Biochemist: The target is glycine cleavage system protein H from Enterococcus: MKKIVFKETEHFWILFNGKEYVVGLTKLSQQALKTATHLELPKELQAFQQGEPLIECNFNQTVSKFVSPLTGVISSINEKINQDMQVLHTEDELDAWVLAFKDVEQDEFIAL

The starting nanobody, numbered sequentially along its chain, is: EVQLVESGGGLVQAGGSLRLSCVASGIISNFKLAAWYRQPPGNERDWVATIMSDLTFYADSVKGRFTVSRDNAKNTLYLQMNSLEPEDTATYYCWDFELDIWGQGTLVTVSS

Folding the sequences together gives this model.
């Protein structure tokens, strides 16, 4: 049975929804992005290894990166972020989703 | 005691439609993260659909035919099932992440 599983790291929450692994921002990450001007998001079908730079965060004078929590392939992106970064500042963390993975290395998810 | 109660099942001819409902008794649930599963006769319980915030996800076998939704005013989770096939015959269960409980299910029988 493919049960829904939710896990949280320092910077991301990850939800296995029965098919894909949805990744979103914890409150800590939302606070860190309070002054961010732009996020450079990956594209669908782009592949990542765990620990590889995933999201580039642009601030007025600096650039920071969130690294991938999982090895997998991008299956979807929250395109609303490109239009309005305020969609990432949410009362409920689940509303701050960023992207989803498919073809994930399951042992990495289990170990989180 | 808290229970999830599914309803709306029944006998329907292939090609027909049914709408299933799920409510929590004994507590109010907003179904922020919730899912539908089904158990065909003699088989294991299978994932059907997930709703998370404004996102929905579907098993390949039901994509395009089934729609999961909720009504926040009624605190009710729905599964709209269209273009039903005999292979959709199963007991359907809802699941709520916050409550982490199962209901008793509602039987859907699709005849040829």
């Amino acid at each position: 049975m493919k049960k829904i599983v939710f896990k949280e790291t320092e910077h991301f929450w990850i939800l296995f929804n029965g098919k894909e692994y949805v990744v979103g921002l914890t409150k800590l990450s939302q606070q860190a992005l309070k002054t961010a001007t732009h996020l450079e998001l990956p594209k669908e079908l782009q592949a990542f290894q765990q620990g590889e730079p995933l999201i580039e965060c642009n601030f007025n004078q600096t650039v920071s990166k969130f690294v991938s929590p999982l090895t997998g392939v991008i299956s979807s992106i929250n395109e609303k972020i490109n239009q309005d970064m305020q969609v990432l500042h949410t009362e409920d963390e689940l509303d701050a989703w960023v992207l989803a993975f498919k073809d994930v290395e399951q042992d990495e998810f289990i170990a989180l | 005691e808290v229970q999830l109660v599914e309803s709306g099942g029944g006998l329907v001819q292939a090609g027909g439609s049914l709408r299933l409902s799920c409510v929590a008794s004994g507590i109010i649930s907003n179904f922020k993260l919730a899912a539908w599963y089904r158990q065909p006769p003699g088989n294991e319980r299978d994932w059907v659909a997930t709703i998370m915030s404004d996102l929905t996800f579907y098993a390949d076998s039901v994509k395009g035919r089934f729609t999961v939704s909720r009504d926040n005013a009624k605190n009710t989770l729905y599964l709209q099932m269209n273009s039903l096939e005999p292979e959709d015959t199963a007991t359907y269960y809802c699941w709520d992440f916050e409550l982490d409980i199962w209901g008793q299910g509602t039987l859907v029988t699709v005849s040829s």

All structures and binding effects here are computed, not measured.

What's the binding verdict on S29Y, in the binder's CDR1?

Structural biologist: Favorable: stronger predicted binding, so this becomes the working design. Neither serine nor tyrosine holds a contact with the target, so any benefit is presumably indirect. Elsewhere, binder L33 and M52 reach target F6, and M52 reaches target L94, while binder K32 loses its salt bridge to target D95.

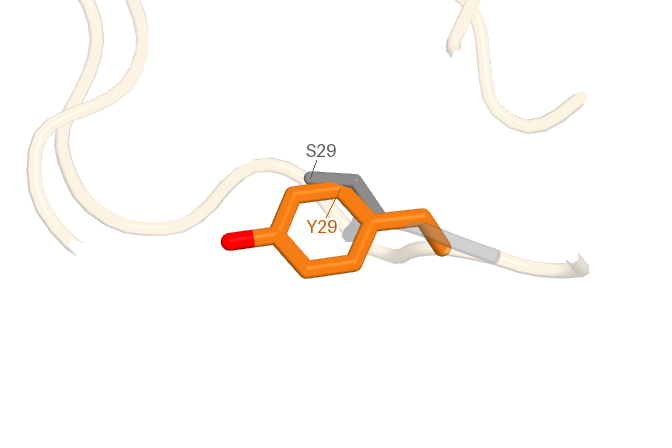
S29Y, with no target residue close enough to draw; close-ups show old side chains in gray, new ones in orange and target residues in blue. Here and below, any dashes link polar atoms that lie close in one sampled model; a bond that most other predictions lack is treated as absent in the text.

Biochemist: Can you help me understand how A34G and A35V in CDR1, with F57Y in CDR2, affect recognition?

Structural biologist: Predicted recognition suffers badly, and we keep the working design. Binder A34 grazes target I4, A35 rests against it, and F57 lies on target L15, N17 and V22. The variant has no reliable placement on the target, and I can't single out a substitution.

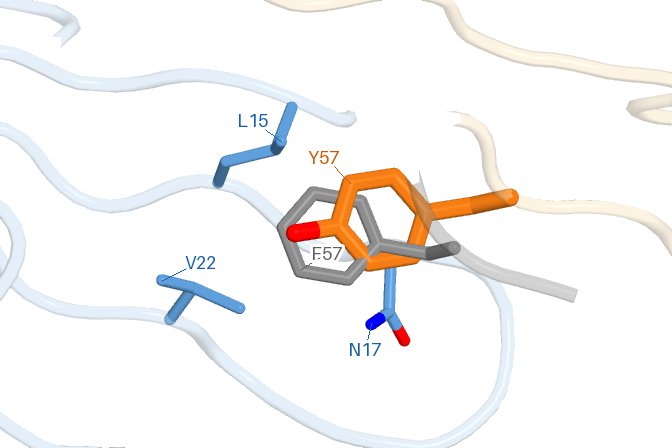
F57Y with target L15, N17 and V22.

Biochemist: Would the F57W variant bind less well than the working design?

Structural biologist: No, it is predicted to bind about as well, and isn't adopted. Tryptophan keeps target N17 and V22, gives up L15, and donates a hydrogen bond to E20, which phenylalanine cannot do. Binder L33 and M52 both leave target F6, so gains and losses may cancel.

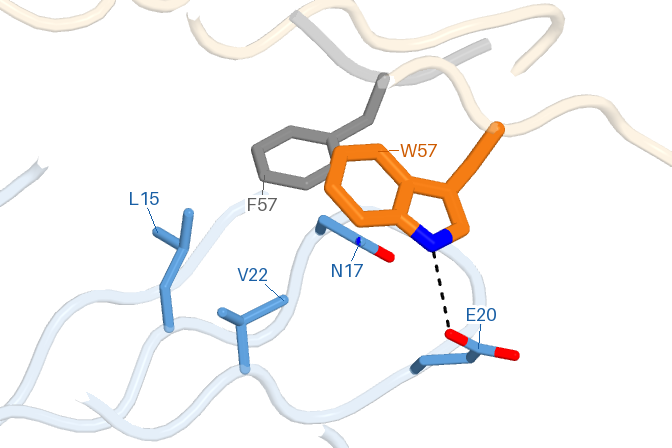
F57W with target L15, N17, E20 and V22.

Biochemist: What's the verdict on D54E, in CDR2?

Structural biologist: Strongly unfavorable: much weaker predicted binding, so D54 stays. Despite their like charges, the aspartate sits against target D95 and hydrogen-bonds to it through the backbone. The longer glutamate instead forms a salt bridge with target K80, and binder S53 loses its hydrogen bond to target D92. In this setting, the new charge pair apparently doesn't repay the rearrangement.

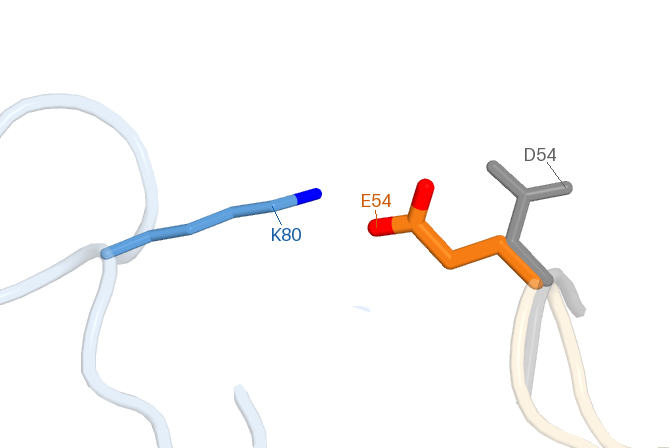
D54E with target K80.

Biochemist: How do M52L and F57Y in CDR2, with L99D in CDR3, affect recognition?

Structural biologist: Predicted recognition suffers, and none is kept. Binder M52 spans a hydrophobic patch of target F6, W13, L15 and L94, whereas the shorter, branched leucine keeps only L15 and L94. Binder Y57 loses target L15, and position 99 has no lasting contact either way. Thinner hydrophobic coverage is a plausible cause, though the substitutions aren't separated.

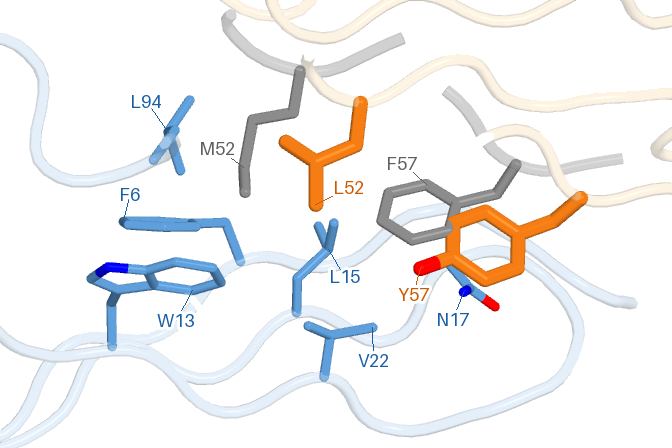
M52L and F57Y with target F6, W13, L15, N17, V22 and L94.

Biochemist: Would a variant with L33K and A35W in CDR1, plus M52N and L55I in CDR2, bind less well?

Structural biologist: Yes, far less well by prediction, so it is dropped. Binder L33 and M52 cover that hydrophobic patch, A35 meets target I4, and L55 meets target W97. No dependable complex emerges. Charged or polar groups on a greasy surface could be responsible, as could a tryptophan in an alanine's space.

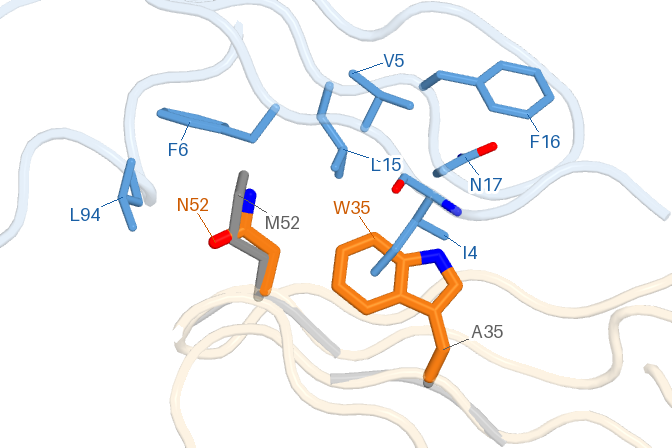
M52N and A35W with target I4, F6, L15, N17 and L94.

Biochemist: What's the binding verdict on E98R, in CDR3?

Structural biologist: Unfavorable: weaker predicted binding, so E98 remains. The glutamate has no steady partner, while arginine pairs with target D92 and lies against L94. Those look like good contacts. Binder L33 and M52 leave target F6, but they also do so with F57W at no cost, so the contacts don't fully explain this.

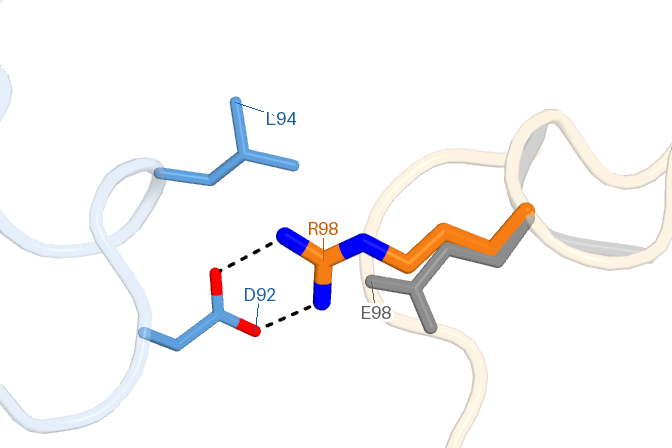
E98R with target D92 and L94.

Biochemist: I wonder how L33F, T50Y, D54Y and W95Q, spread over all three CDRs, affect recognition.

Structural biologist: Predicted recognition suffers severely, and we leave them behind. Binder T50 hydrogen-bonds to the backbone of target N17, and binder L33, T50 and W95 all touch target I4. The variant's position is too uncertain to read contacts from. The added aromatic rings may crowd the interface, but no single substitution can be blamed.

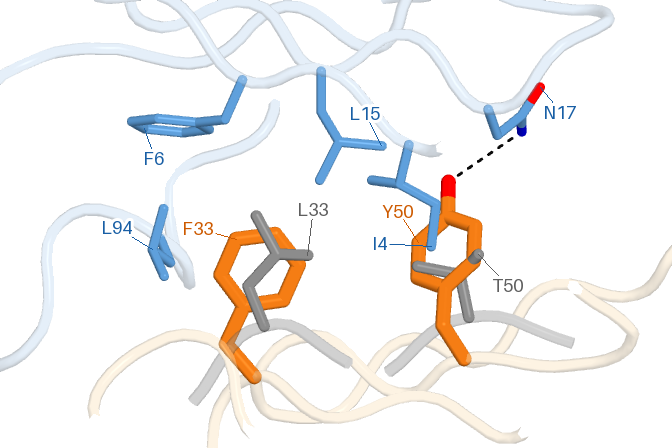
L33F and T50Y with target I4, F6, L15, N17 and L94.

Biochemist: Would F97Y, in CDR3, make it bind less well?

Structural biologist: No, about as well in the prediction, and F97 stays. Both rings lie against target V5 and F6, and the tyrosine adds a hydrogen bond to the F6 backbone. That bond may only repay the cost of taking the hydroxyl out of water.

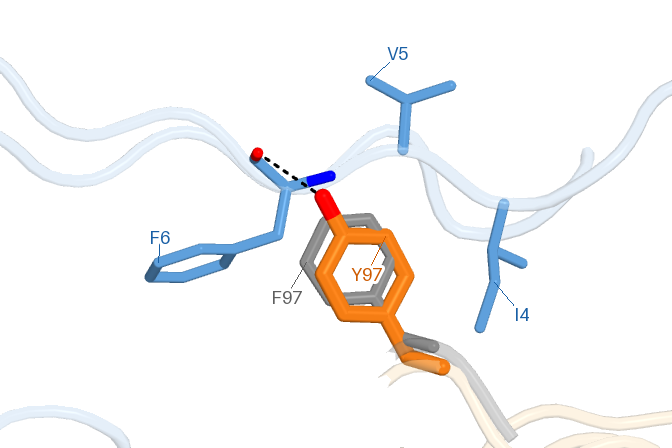
F97Y with target I4, V5 and F6.

Biochemist: What's the verdict on L55F, in CDR2?

Structural biologist: Strongly unfavorable: much weaker predicted binding, so leucine stays. Binder L55 nestles against target W97, and with phenylalanine the binder finds no convincing position. Since this step changes nothing else, I infer that the site has little room for a larger, rigid ring, however hydrophobic.

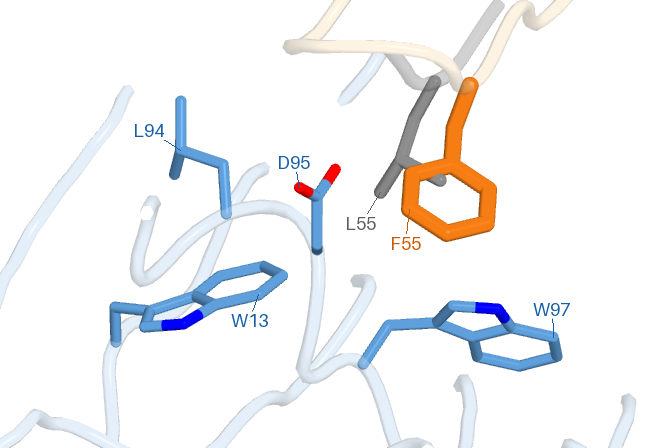
L55F with target W13, L94, D95 and W97.

Biochemist: What happens to recognition with L33W, D54M, L55F and F97I together?

Structural biologist: Predicted recognition suffers badly, and the working design stands. The original residues touch the target's hydrophobic patch, D95, W97 and V5, but the variant can't be placed reliably. L55F is damaging enough alone, so this step says little about the others.

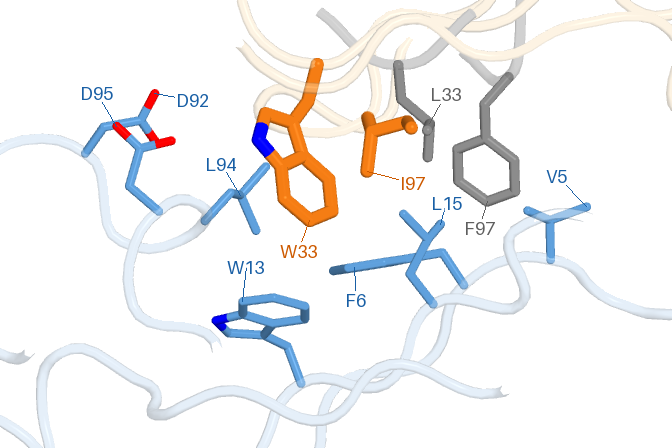
L33W and F97I with target V5, F6, W13, L15, D92, L94 and D95.

Biochemist: Would a variant combining M52L, D54E, F57W and E98R bind less well?

Structural biologist: No, it is predicted to bind better, and all four enter the working design. Binder E54 pairs with target K80, R98 pairs with target D92, and W57 hydrogen-bonds to target E20. Binder L52 only brushes the hydrophobic patch, while K32 regains its salt bridge to target D95. Alone, D54E and E98R each hurt and F57W is neutral, so I infer that the set suits a slightly shifted fit that none secures separately.

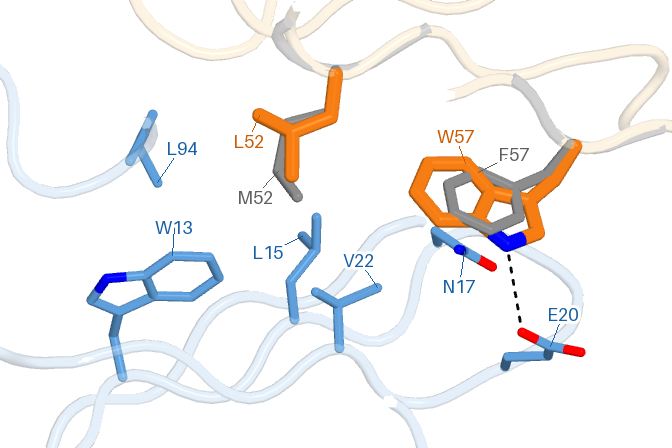
M52L and F57W with target W13, L15, N17, E20, V22 and L94.

Biochemist: What's the binding verdict on L99K, in CDR3?

Structural biologist: Unfavorable: weaker predicted binding, so it isn't taken up here. Neither residue holds on to the target. Binder R98 loses its contact with target L94 while binder L52 gains one, which doesn't clearly explain the decline.

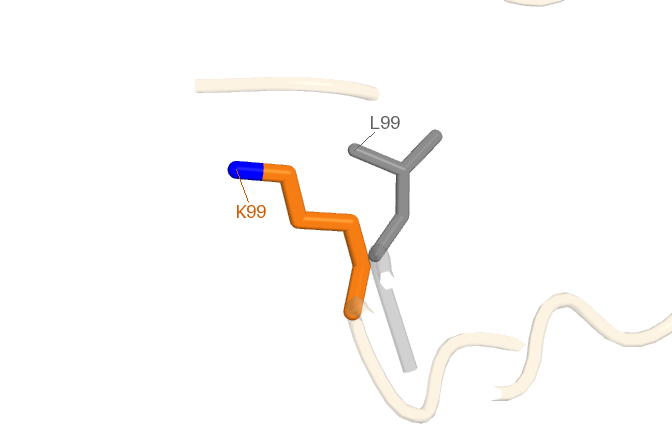
L99K, with no target residue close enough to draw.

Biochemist: How do W95M, F97I and L99K, all in CDR3, affect recognition?

Structural biologist: Predicted recognition improves, and all three are carried forward. Binder W95 touches target I4, whereas methionine makes no lasting contact. At binder position 97, phenylalanine on target F6 gives way to isoleucine on I4. Framework Y37 and W47 also close on I4, and binder L33 regains target F6, though E54 loses target K80. Smaller side chains may let the binder settle around I4. Since L99K alone hurts, the gain probably needs one or both of its companions.

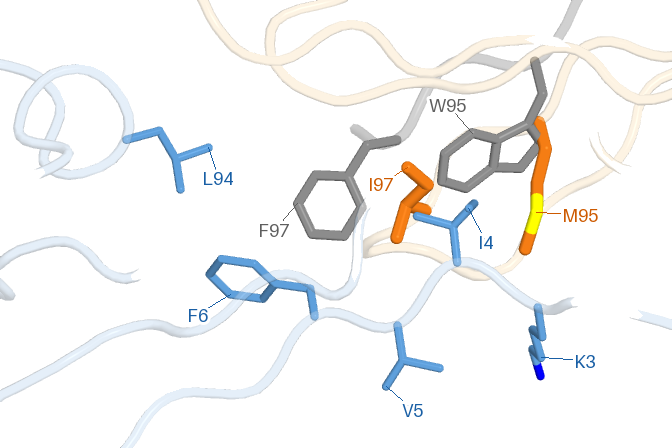
F97I and W95M with target K3, I4, V5, F6 and L94.

Biochemist: Would the W57Y variant bind less well?

Structural biologist: Yes, far less well by prediction, so W57 stays. Tryptophan covers target N17 and V22, but tyrosine keeps only N17. Binder W47 also comes away from target N17 and G18, and Y37 from I4. Every variant with Y57 so far loses ground, which suggests that a single ring with a polar tip suits this partly hydrophobic surface poorly.

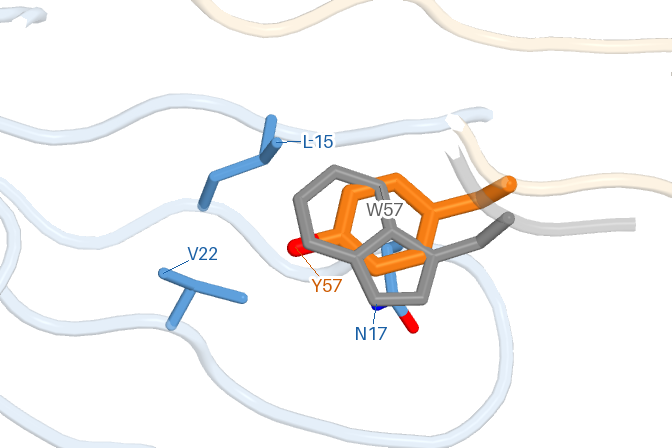
W57Y with target L15, N17 and V22.

Biochemist: What's the verdict on T50G, in CDR2?

Structural biologist: Favorable: stronger predicted binding, and it joins the working design. Threonine hydrogen-bonds to the backbone of target N17, while glycine has no steady contact. Binder W57 now makes that backbone bond and reaches target I4 and L15, so removing the side chain seems to make room for the tryptophan. Binder L33 also gains target L94, although Y37 lets go of target M1 and I4.

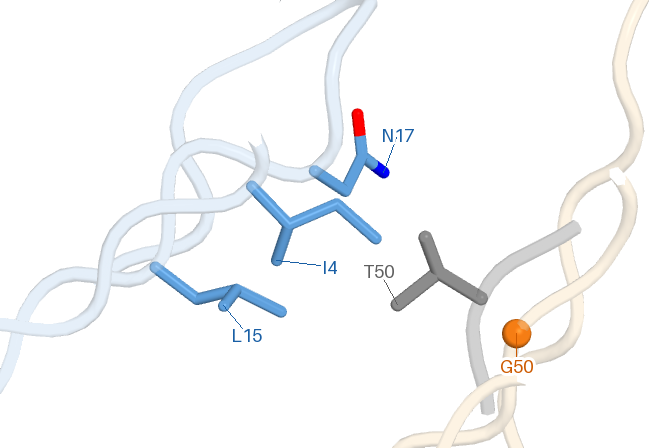
T50G with target I4, L15 and N17.

Biochemist: Can you help me understand the effect of L33I, L52F and R98G on recognition?

Structural biologist: Predicted recognition suffers greatly, and none is retained. Binder L33 and L52 together cover target F6, W13, L15, V22 and L94, while R98 pairs with target D92. No trustworthy arrangement emerges for the variant. Reshaping both leucines while deleting the arginine's charge may disturb too much at once.

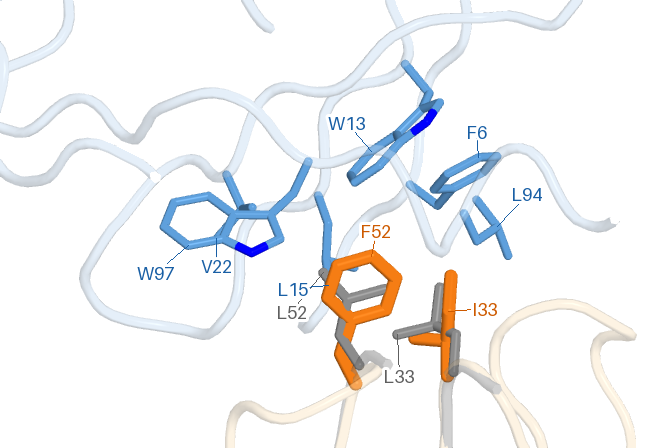
L52F and L33I with target F6, W13, L15, V22, L94 and W97.

Biochemist: Would a variant with K32N, L33W, L52V and L55P bind less well?

Structural biologist: Yes, it is expected to bind far less well, and is set aside. Its placement is unresolved. Asparagine cannot replace binder K32's salt bridge to target D95, the leucines facing the hydrophobic surface all change size, and proline could distort CDR2. Any of these might contribute.

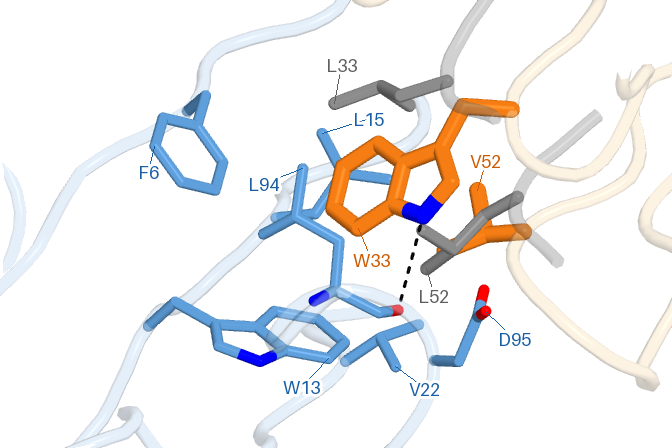
L33W and L52V with target F6, W13, L15, V22, L94 and D95.

Biochemist: What's the binding verdict on L52F, E54Q and I97Q?

Structural biologist: Strongly unfavorable: much weaker predicted binding, so the working design is unchanged. Binder E54 pairs with target K80 and hydrogen-bonds to target W97, and binder I97 rests on target I4. The glutamines remove a charge and a hydrophobic partner, while phenylalanine may crowd the patch under L52. Without a dependable complex, I can't apportion the loss.

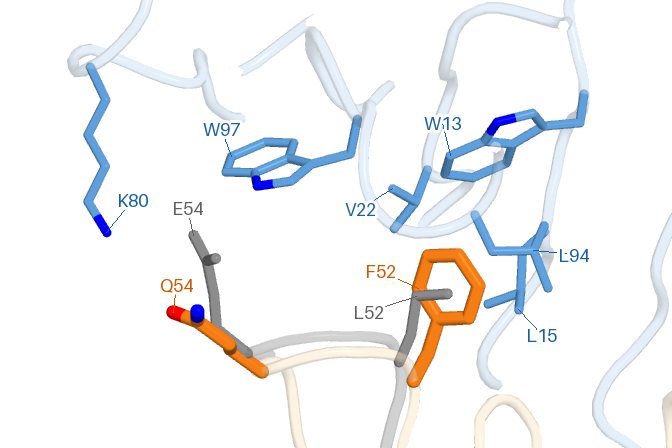
L52F and E54Q with target W13, L15, V22, K80, L94 and W97.

Biochemist: Which design comes out best overall?

Structural biologist: The one reached with T50G, which also carries S29Y, M52L, D54E, F57W, W95M, F97I, E98R and L99K. It is predicted to bind far better than the start, and its interface is modelled with confidence.

Its sequence is: EVQLVESGGGLVQAGGSLRLSCVASGIIYNFKLAAWYRQPPGNERDWVAGILSELTWYADSVKGRFTVSRDNAKNTLYLQMNSLEPEDTATYYCMDIRKDIWGQGTLVTVSS

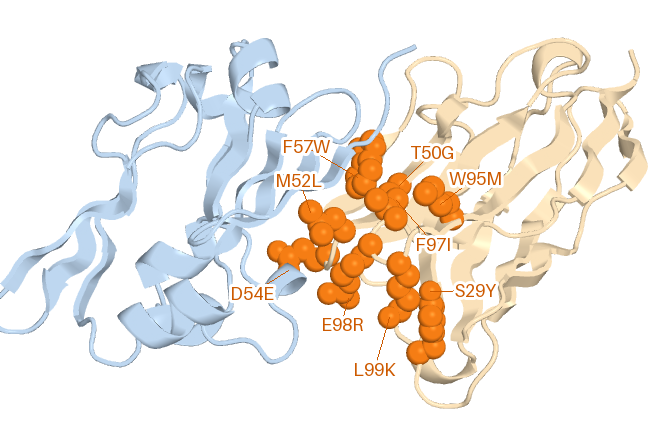
The whole final complex, with the target in pale blue, the binder in pale orange and side chains that differ from the start as orange spheres.

Biochemist: So what does this target want from a binder?

Structural biologist: The predictions favor moderately sized aliphatic side chains over the hydrophobic surface formed by the target's strand residues F6, W13, L15 and V22, its helical L94 and nearby W97. Binder L33, L52 and L55 fill that role. Around target I4 and N17, they favor tryptophan at binder position 57 with glycine at 50 to leave it room, alongside framework W47 and the I97 that arrives with M95.

At the rim, they favor complementary charges: binder K32 with target D95, R98 with D92, E54 with K80, and D60 with K19. Binder S53 adds a hydrogen bond to target D95. E54 and R98 pay off only in combination, so a new salt bridge or hydrogen bond is no guarantee of gain.

The clearest things to avoid are phenylalanine at binder position 55 and tyrosine in place of W57. Aromatic or polar replacements at binder positions 33 and 52 also look risky, though that evidence comes only from steps with several substitutions.